User: What is this target, and where on it does the starting nanobody sit?
Target sequence: MEDALKVSNAVRDLNATHLRDMLQQEQTLHLSKKDSSGSVGLLWLKRTYEFLIRTLWHLSQSTSADSMYDIIIKAYDETLTKHHNRLMRHTFKLILHSLPKRSAFIKKLAYDHDGCERQVLSGAANCVKMLQPIVAKLNELLLEFQLEDIS
Starting nanobody: QVQLVESGGGLVQAGGSLRLSCAASGATDSLLFVTWFRQAPGKEREFVAAVFLRIGFTTYLPSVKGRFTISRDNAKNTVYLQMSSLKPEDTAVYYCGGVGRNEDNGDRFYEYWGQGTQVTVSS

Modelled complex:
């Protein structure tokens, strides 16, 4: 998470051209797949934001009939599942059993205020609208350098 | 590479306790987390507990929470599953699995599996 936060801050402060230079330099030096590289950091950051965006979207469209487990597992299956091995997938699902009820989760997002569900869901949808173009550009850049392809 | 070996299974009466061990050998610094799972005859595989080795975070299947405790001894490269208040429905083969990263292939995860140890809880 700390490395992902550092890369996230760099994305905010730099345009895609500067990230392109980092990716190109690491590719030229044969460092792109090193666990410590900026390329691997950016890859997992982008994958994490894809999951977050889908989580926020499903939350924004959810009702009291939906559990947090249902919301998050749907987002997971759309995004991260394909990048996780079998044991990773099952361990993630085990973590999800610790999630609070949806109403408690929404109350936490509202800073413990009651009656804020519509505002929380609307806010989640607005976050998706703001983040989606940024993440799409990151994905295009990673595809250009073949980091999101088979390798 | 990492090898995982389970031990500590056996026969115990309902209400009793057992401690399972998952001993790791090889490149154990690459392990991110260890997970215990179980499978009873005719039933689907069930993931019961996990520990994240660097941060110590633990998580449990709701039906075993409060009865089972996962822990680690870094000096011995061993993860334990302490099982108490055992019930006949806890009868299963228990397996440990581990997930790790490789310094040279940070875009993927590797998984490792033990051979299993039998736990039988008599009523």
């Amino acid at each position: 998470m700390e490395d992902a936060l550092k890369v996230s801050n760099a994305v905010r402060d730099l345009n895609a051209t500067h990230l392109r230079d980092m990716l190109q330099q690491e590719q030229t030096l044969h460092l792109s797949k090193k666990d410590s590289s900026g390329s691997v950091g950016l890859l997992w950051l982008k994958r994490t934001y894809e999951f977050l965006i889908r989580t926020l979207w499903h939350l924004s469209q959810s009702t009291s009939a939906d559990s947090m487990y249902d919301i998050i597992i749907k987002a997971y299956d759309e995004t991260l599942t394909k990048h996780h091995n079998r044991l990773m997938r099952h361990t993630f699902k085990l973590i999800l059993h610790s999630l609070p009820k949806r109403s408690a989760f929404i109350k936490k997002l509202a800073y413990d205020h009651d009656g804020c569900e519509r505002q929380v869901l609307s806010g989640a949808a607005n976050c998706v609208k703001m983040l989606q173009p940024i993440v799409a550009k990151l994905n295009e850049l990673l595809l250009e350098f073949q980091l999101e392809d088979i390798s | 590479q990492v090898q995982l070996v389970e031990s500590g299974g056996g026969l115990v009466q309902a209400g009793g306790s057992l401690r399972l061990s998952c001993a790791a050998s090889g490149a154990t610094d690459s392990l991110l987390f260890v997970t215990w799972f179980r499978q009873a005859p005719g039933k689907e595989r069930e993931f019961v507990a996990a520990v994240f080795l660097r941060i110590g975070f633990t998580t449990y299947l709701p039906s075993v929470k409060g009865r089972f405790t996962i822990s680690r001894d870094n000096a011995k490269n061993t993860v334990y599953l302490q099982m108490s208040s055992l019930k006949p429905e806890d009868t299963a083969v228990y397996y440990c699995g581990g997930v790790g990263r490789n310094e040279d292939n940070g875009d993927r995860f590797y998984e490792y599996w033990g051979q299993g140890t039998q736990v039988t809880v008599s009523s």

Model: The target is glycolipid transfer protein from the liver fluke Opisthorchis viverrini; proteins of this family carry glycolipids between membranes. Every structure and outcome discussed here comes from computation, and none has been measured. Numbering runs sequentially along each chain.

The site has two characters. One part is a helical surface where L87, M88, T91, L94 and I95 offer mostly greasy contacts, with W44 nearby. The other is a charged loop, K33, K34 and D35. In the starting model, binder residues F33, F47 and F52 cover the greasy part together with F109 from CDR3. The rest of CDR3 handles the loop: R101 pairs with target D35, D104 with K34, and the backbones of E103 and G106 hydrogen-bond to D35 and K33.

User: Is R101Y, in CDR3, a favourable mutation for binding the target?

Model: No, it is predicted to be strongly unfavourable, so the starting design remains the incumbent. R101 packs on target D35 and forms a salt bridge with it. With Y101 the model settles on no reliable pose, so there are no new contacts to read. A likely reason is that tyrosine has no positive charge to offer D35.

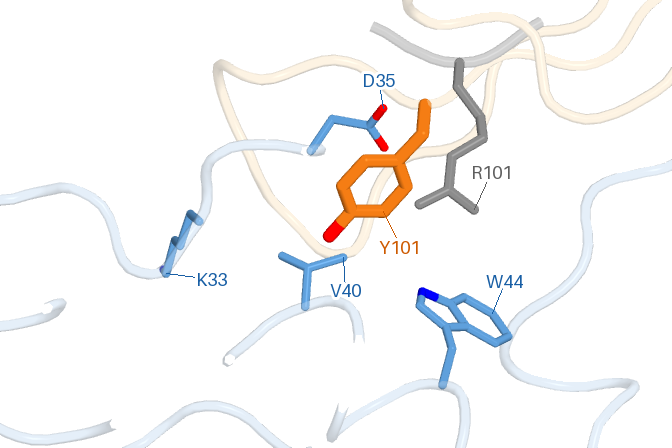
Close-up of R101Y, with the old side chain in gray, the new one in orange and target residues K33, D35, V40 and W44 in blue. The close-ups each come from a single predicted structure, whose polar contacts are dashed; some don't hold up in repeat predictions, and the text doesn't count them.

User: How does the double mutant G100A/R108K, also in CDR3, compare with the incumbent?

Model: It probably outperforms it, and both mutations carry forward. The contacts don't explain why: neither position holds a steady contact with the target before or after. R108K keeps a positive charge and G100A adds only a methyl group, but the two were modelled together, so neither can be credited alone.

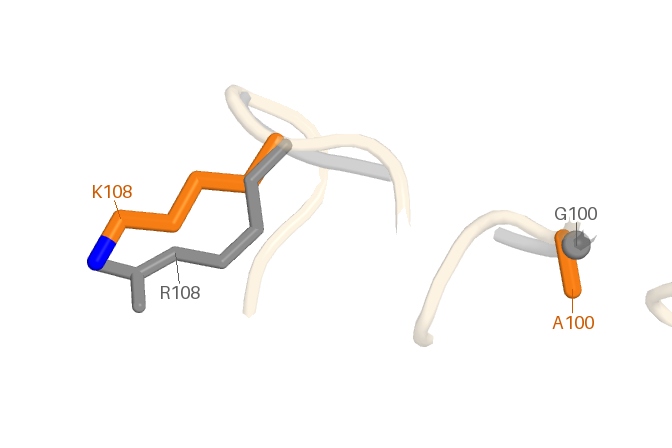
Close-up of G100A/R108K, with no target residue near enough to be drawn.

User: Does D107Q lose affinity for the target?

Model: No, the prediction is a gain, and Q107 joins the incumbent. D107, in CDR3, packs on target K33 and forms a salt bridge with it. Q107 gives that up, packs on L43 instead, and its side chain hydrogen-bonds to the backbone of L147. The inference is that an uncharged polar side chain can serve both a greasy neighbour and a backbone partner, which here seems worth more than the salt bridge.

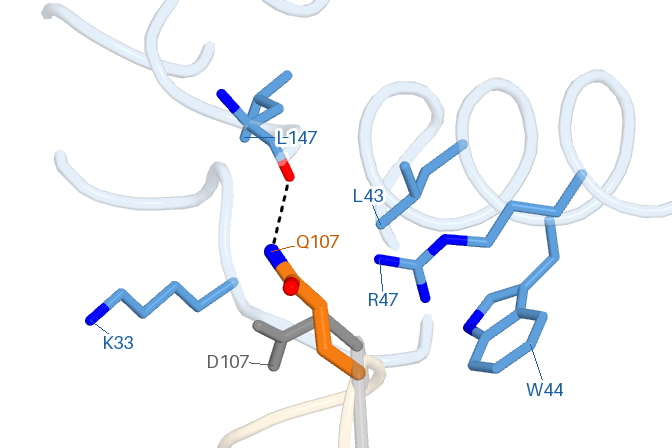
Close-up of D107Q with target residues K33, L43, W44, R47 and L147.

User: How would F109P change the binder's engagement with the target?

Model: It is predicted to weaken engagement severely, so the incumbent stands. F109 is the CDR3 aromatic that packs on target W44 and M88. The P109 mutant yields no trustworthy pose, so its contacts can't be compared. Proline is smaller and not aromatic, which probably leaves this greasy spot less well filled.

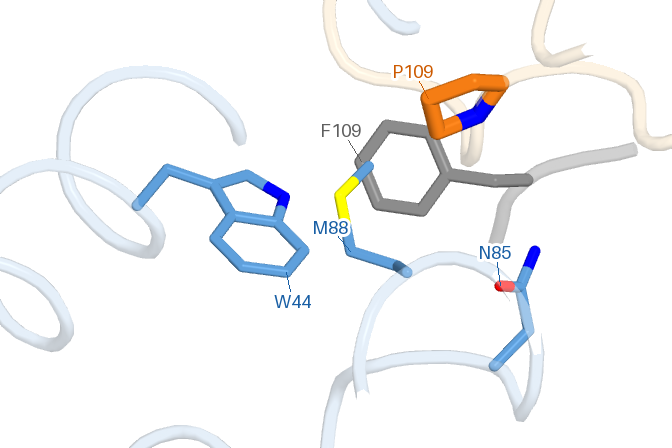
Close-up of F109P with target residues W44, N85 and M88.

User: What happens to binding if N102Y/G106T goes into CDR3?

Model: Binding is predicted to drop sharply, and the incumbent is kept. N102 only grazes target D35, and Y102 finds no steady partner. G106 makes two backbone hydrogen bonds, to K33 and W44. T106 instead reaches the K33 backbone with its side chain and packs on D35 and V40, while the W44 bond disappears. Elsewhere, F33 loses L87, R101 no longer packs on D35, and D104 loses its salt bridge with K34. Lost backbone bonding at 106 is a plausible cause, but this pair can't separate the two mutations.

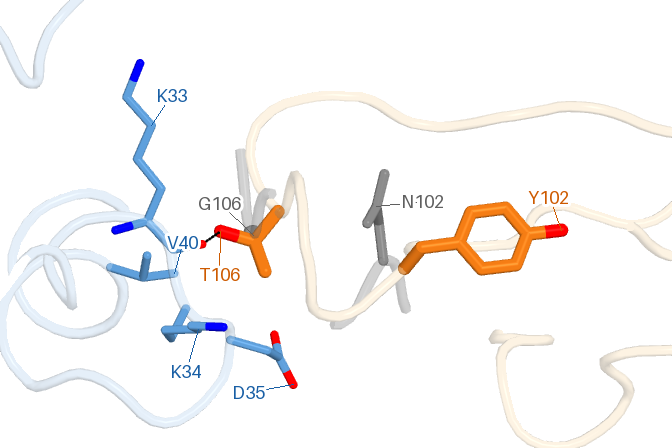
Close-up of N102Y/G106T with target residues K33, K34, D35 and V40.

User: Would T35V/E111Q make the binder better?

Model: Probably not; it looks far worse, and the incumbent remains. T35, in CDR1, hydrogen-bonds to target T91. E111, in CDR3, packs on N85 and L87, forms a salt bridge with R86, and bonds through its side chain to the L87 backbone. The mutant has no dependable pose. Valine's side chain can't hydrogen-bond and glutamine has no charge for R86, so either change could hurt; the prediction doesn't say which matters more.

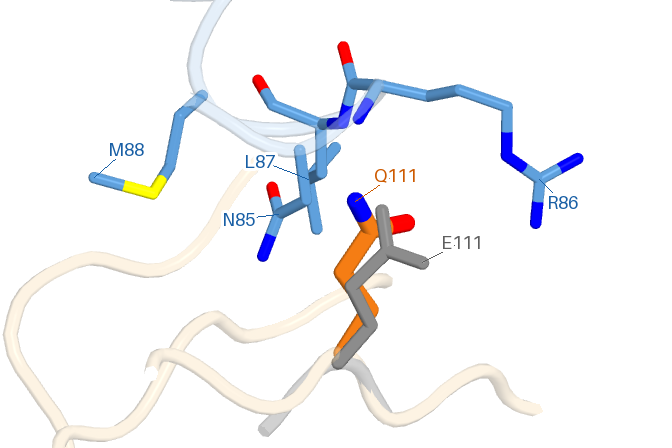
Close-up of E111Q from this double mutant, laid onto the earlier design's pose, with target residues N85, R86, L87 and M88.

User: Is Y110D, near the end of CDR3, a favourable mutation?

Model: It is predicted to be neutral, so the incumbent isn't replaced. Y110 has no steady contact with the target, and D110 merely brushes N85. The T35 hydrogen bond to T91 is missing from this model, yet the overall prediction hardly moves. Position 110 probably tolerates the change because it contributes little directly.

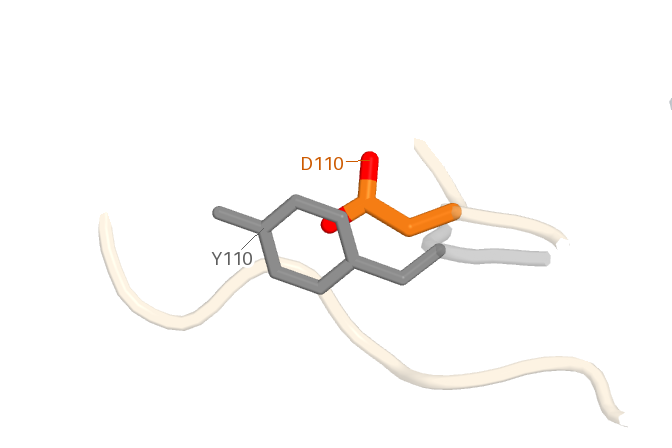
Close-up of Y110D, with no target residue near enough to be drawn.

User: How does T59L, in CDR2, compare with the incumbent?

Model: It probably underperforms, so T59 stays. T59 packs on target L94 and I95, while its side chain hydrogen-bonds to the L94 backbone and to S98. L59 keeps only the I95 packing. F37 and F47 pick up greasy contacts with L87, H90 and L94, but T35 loses its bond to T91 and P62 its contact with H97. Leucine can't replace the lost hydrogen bonds, which is the likeliest reason.

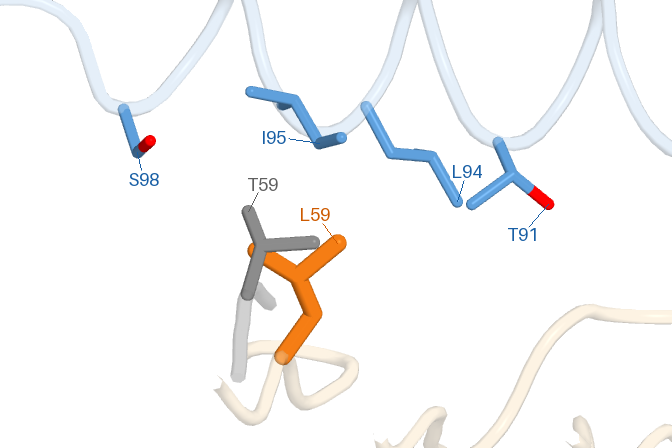
Close-up of T59L with target residues T91, L94, I95 and S98.

User: Does F109W lose affinity for the target?

Model: Yes, a loss is predicted, and F109 is retained. The contacts don't account for it. W109 still packs on target W44 and M88, its backbone gains a hydrogen bond to N85, and R101 now also packs on W44. Tryptophan is bulkier than phenylalanine, so a poorer fit is possible, but the contact list doesn't show one.

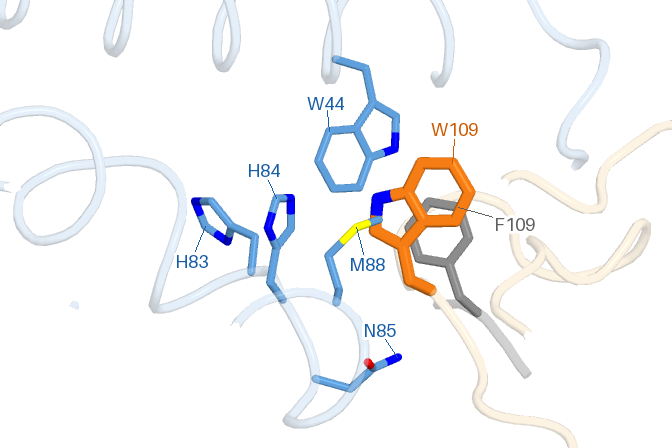
Close-up of F109W with target residues W44, H83, H84, N85 and M88.

User: How would F57I, in CDR2, change engagement?

Model: It is predicted to weaken it greatly, leaving the incumbent in place. F57 packs on target I95, and so does I57. Around it, F37 gains L87, F47 gains L94 and R101 gains W44, while T35 loses its bond to T91 and P62 its contact with H97. Isoleucine is smaller and lacks the aromatic ring, but these mixed changes don't really explain so large a drop.

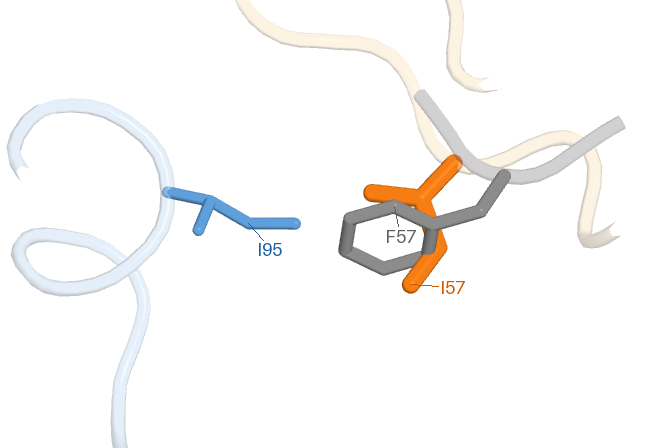
Close-up of F57I with target residue I95.

User: And if F109V is introduced, what happens to binding?

Model: Binding is predicted to fall steeply, so F109 is kept again. V109 loses the packing on target W44 and M88 and only skims N85. The neighbouring loop suffers too: R101 stops packing on D35, E103 loses its backbone bond to D35, and D104 its salt bridge with K34. Valine is probably too small to fill the space phenylalanine occupies.

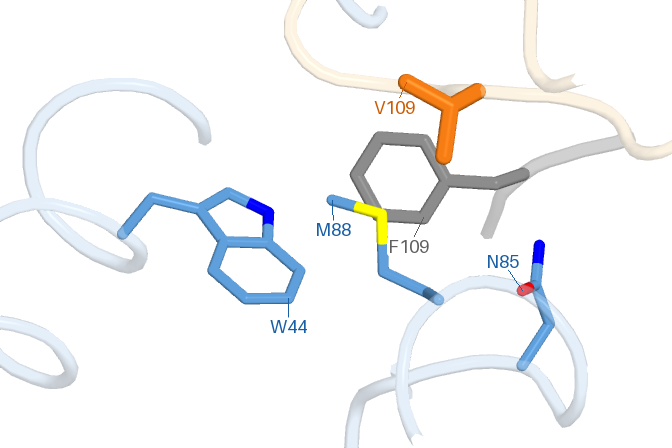
Close-up of F109V with target residues W44, N85 and M88.

User: Would G106E make the binder better?

Model: Probably not; it looks far worse, and G106 stays. The glycine's backbone bonds to target K33 and W44 both vanish. E106 packs on D35, placing two negative charges close together, and the E103 bond to D35 and D104 salt bridge with K34 are lost. The missing backbone bonds are a likely cause, with charge repulsion perhaps adding to it.

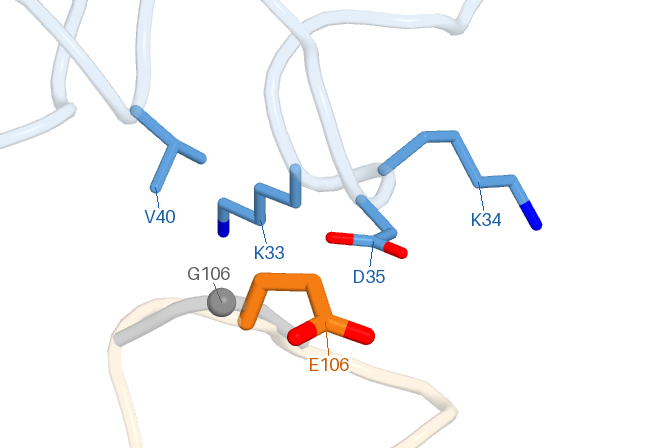
Close-up of G106E with target residues K33, K34, D35 and V40.

User: Then is G106R, with the opposite charge, favourable?

Model: No, it is predicted to be strongly unfavourable as well, and the incumbent holds. R106 forms a salt bridge with target D35, packs on D35 and V40, and keeps the backbone bond to K33. But the backbone bond to W44 goes, as do R101's packing on D35, E103's bond to D35 and D104's salt bridge with K34. An attractive charge therefore doesn't seem to compensate for what a large side chain disturbs here.

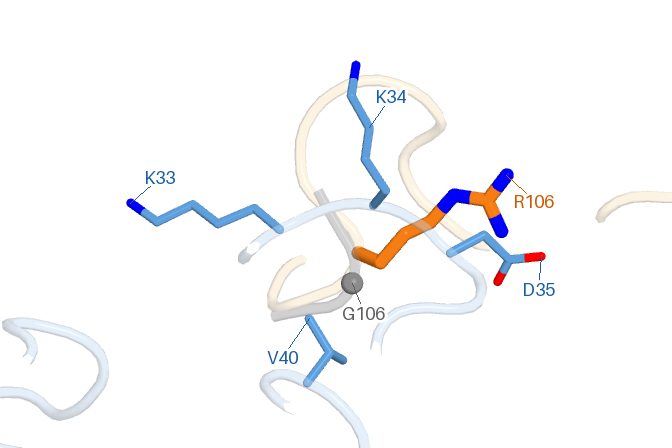
Close-up of G106R with target residues K33, K34, D35 and V40.

User: How does F33I, in CDR1, compare with the incumbent?

Model: It probably underperforms, so F33 stays. F33 packs on target L87, M88 and T91, whereas I33 keeps only T91. The smaller, non-aromatic side chain probably covers less of this greasy surface.

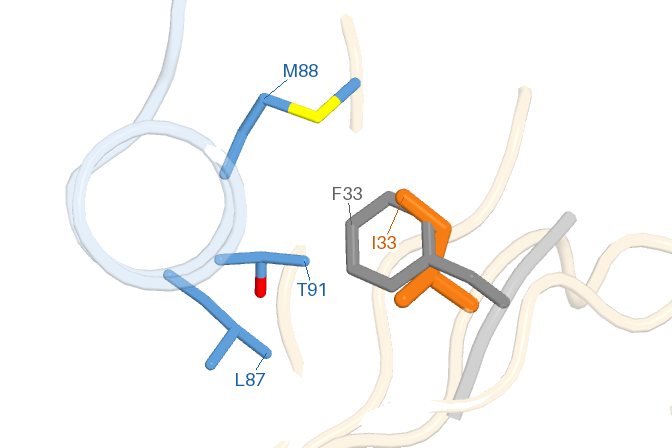
Close-up of F33I with target residues L87, M88 and T91.

User: Does Q107D/F109P, which restores the original aspartate at 107, lose affinity?

Model: Yes, a loss is predicted, and the incumbent survives. Q107 gives up L43 and the L147 backbone; D107 regains its packing and salt bridge with target K33, and its backbone bonds to R47. P109 is modelled touching W44 and M88, with a backbone bond to N85. R54 and R101 form new salt bridges with E2 and D3, while E103 loses its bond to D35. Each mutation alone is also predicted to be unfavourable in this background, but the pair doesn't show how the loss divides.

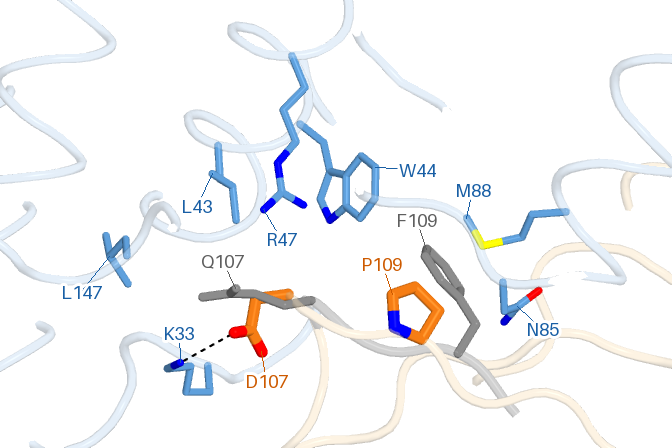
Close-up of Q107D/F109P with target residues K33, L43, W44, R47, N85, M88 and L147.

User: Which design is best overall, and what does this target want from a binder?

Model: The best is the starting nanobody with G100A, D107Q and R108K, predicted to be far better than the start.
Final design: QVQLVESGGGLVQAGGSLRLSCAASGATDSLLFVTWFRQAPGKEREFVAAVFLRIGFTTYLPSVKGRFTISRDNAKNTVYLQMSSLKPEDTAVYYCGGVARNEDNGQKFYEYWGQGTQVTVSS

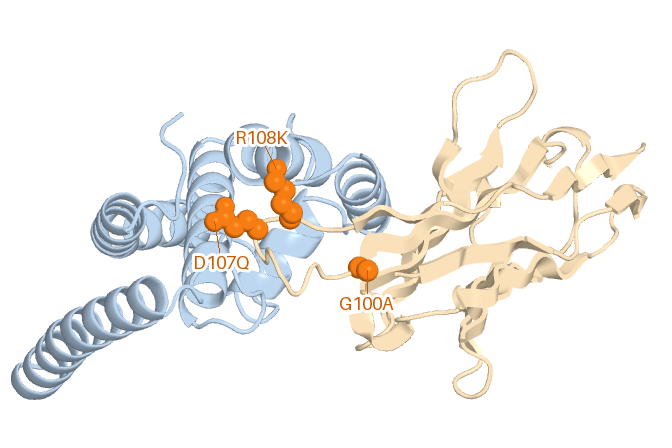
The whole final complex, with the target in pale blue, the binder in pale orange and the side chains that differ from the start as orange spheres.

The predictions favor aromatic side chains over the greasy helical surface. Phenylalanine does best of those tried at 33, 57 and 109: isoleucine is worse at 33 and 57, and at 109 valine, tryptophan and proline all lose out. Position 59 wants a small polar side chain that can hydrogen-bond near L94 and S98, not a purely greasy one.

At the charged loop, keep a positive charge at 101 for D35, and keep glycine at 106, where threonine, glutamate and arginine all go with large predicted losses, though threonine came with N102Y. At 107, an uncharged polar glutamine is favored over aspartate, so a salt bridge isn't always the better choice. T35 and E111 are best left alone, although their joint test can't say which matters more. Position 110 looks tolerant, and the gain from G100A/R108K remains shared and unexplained.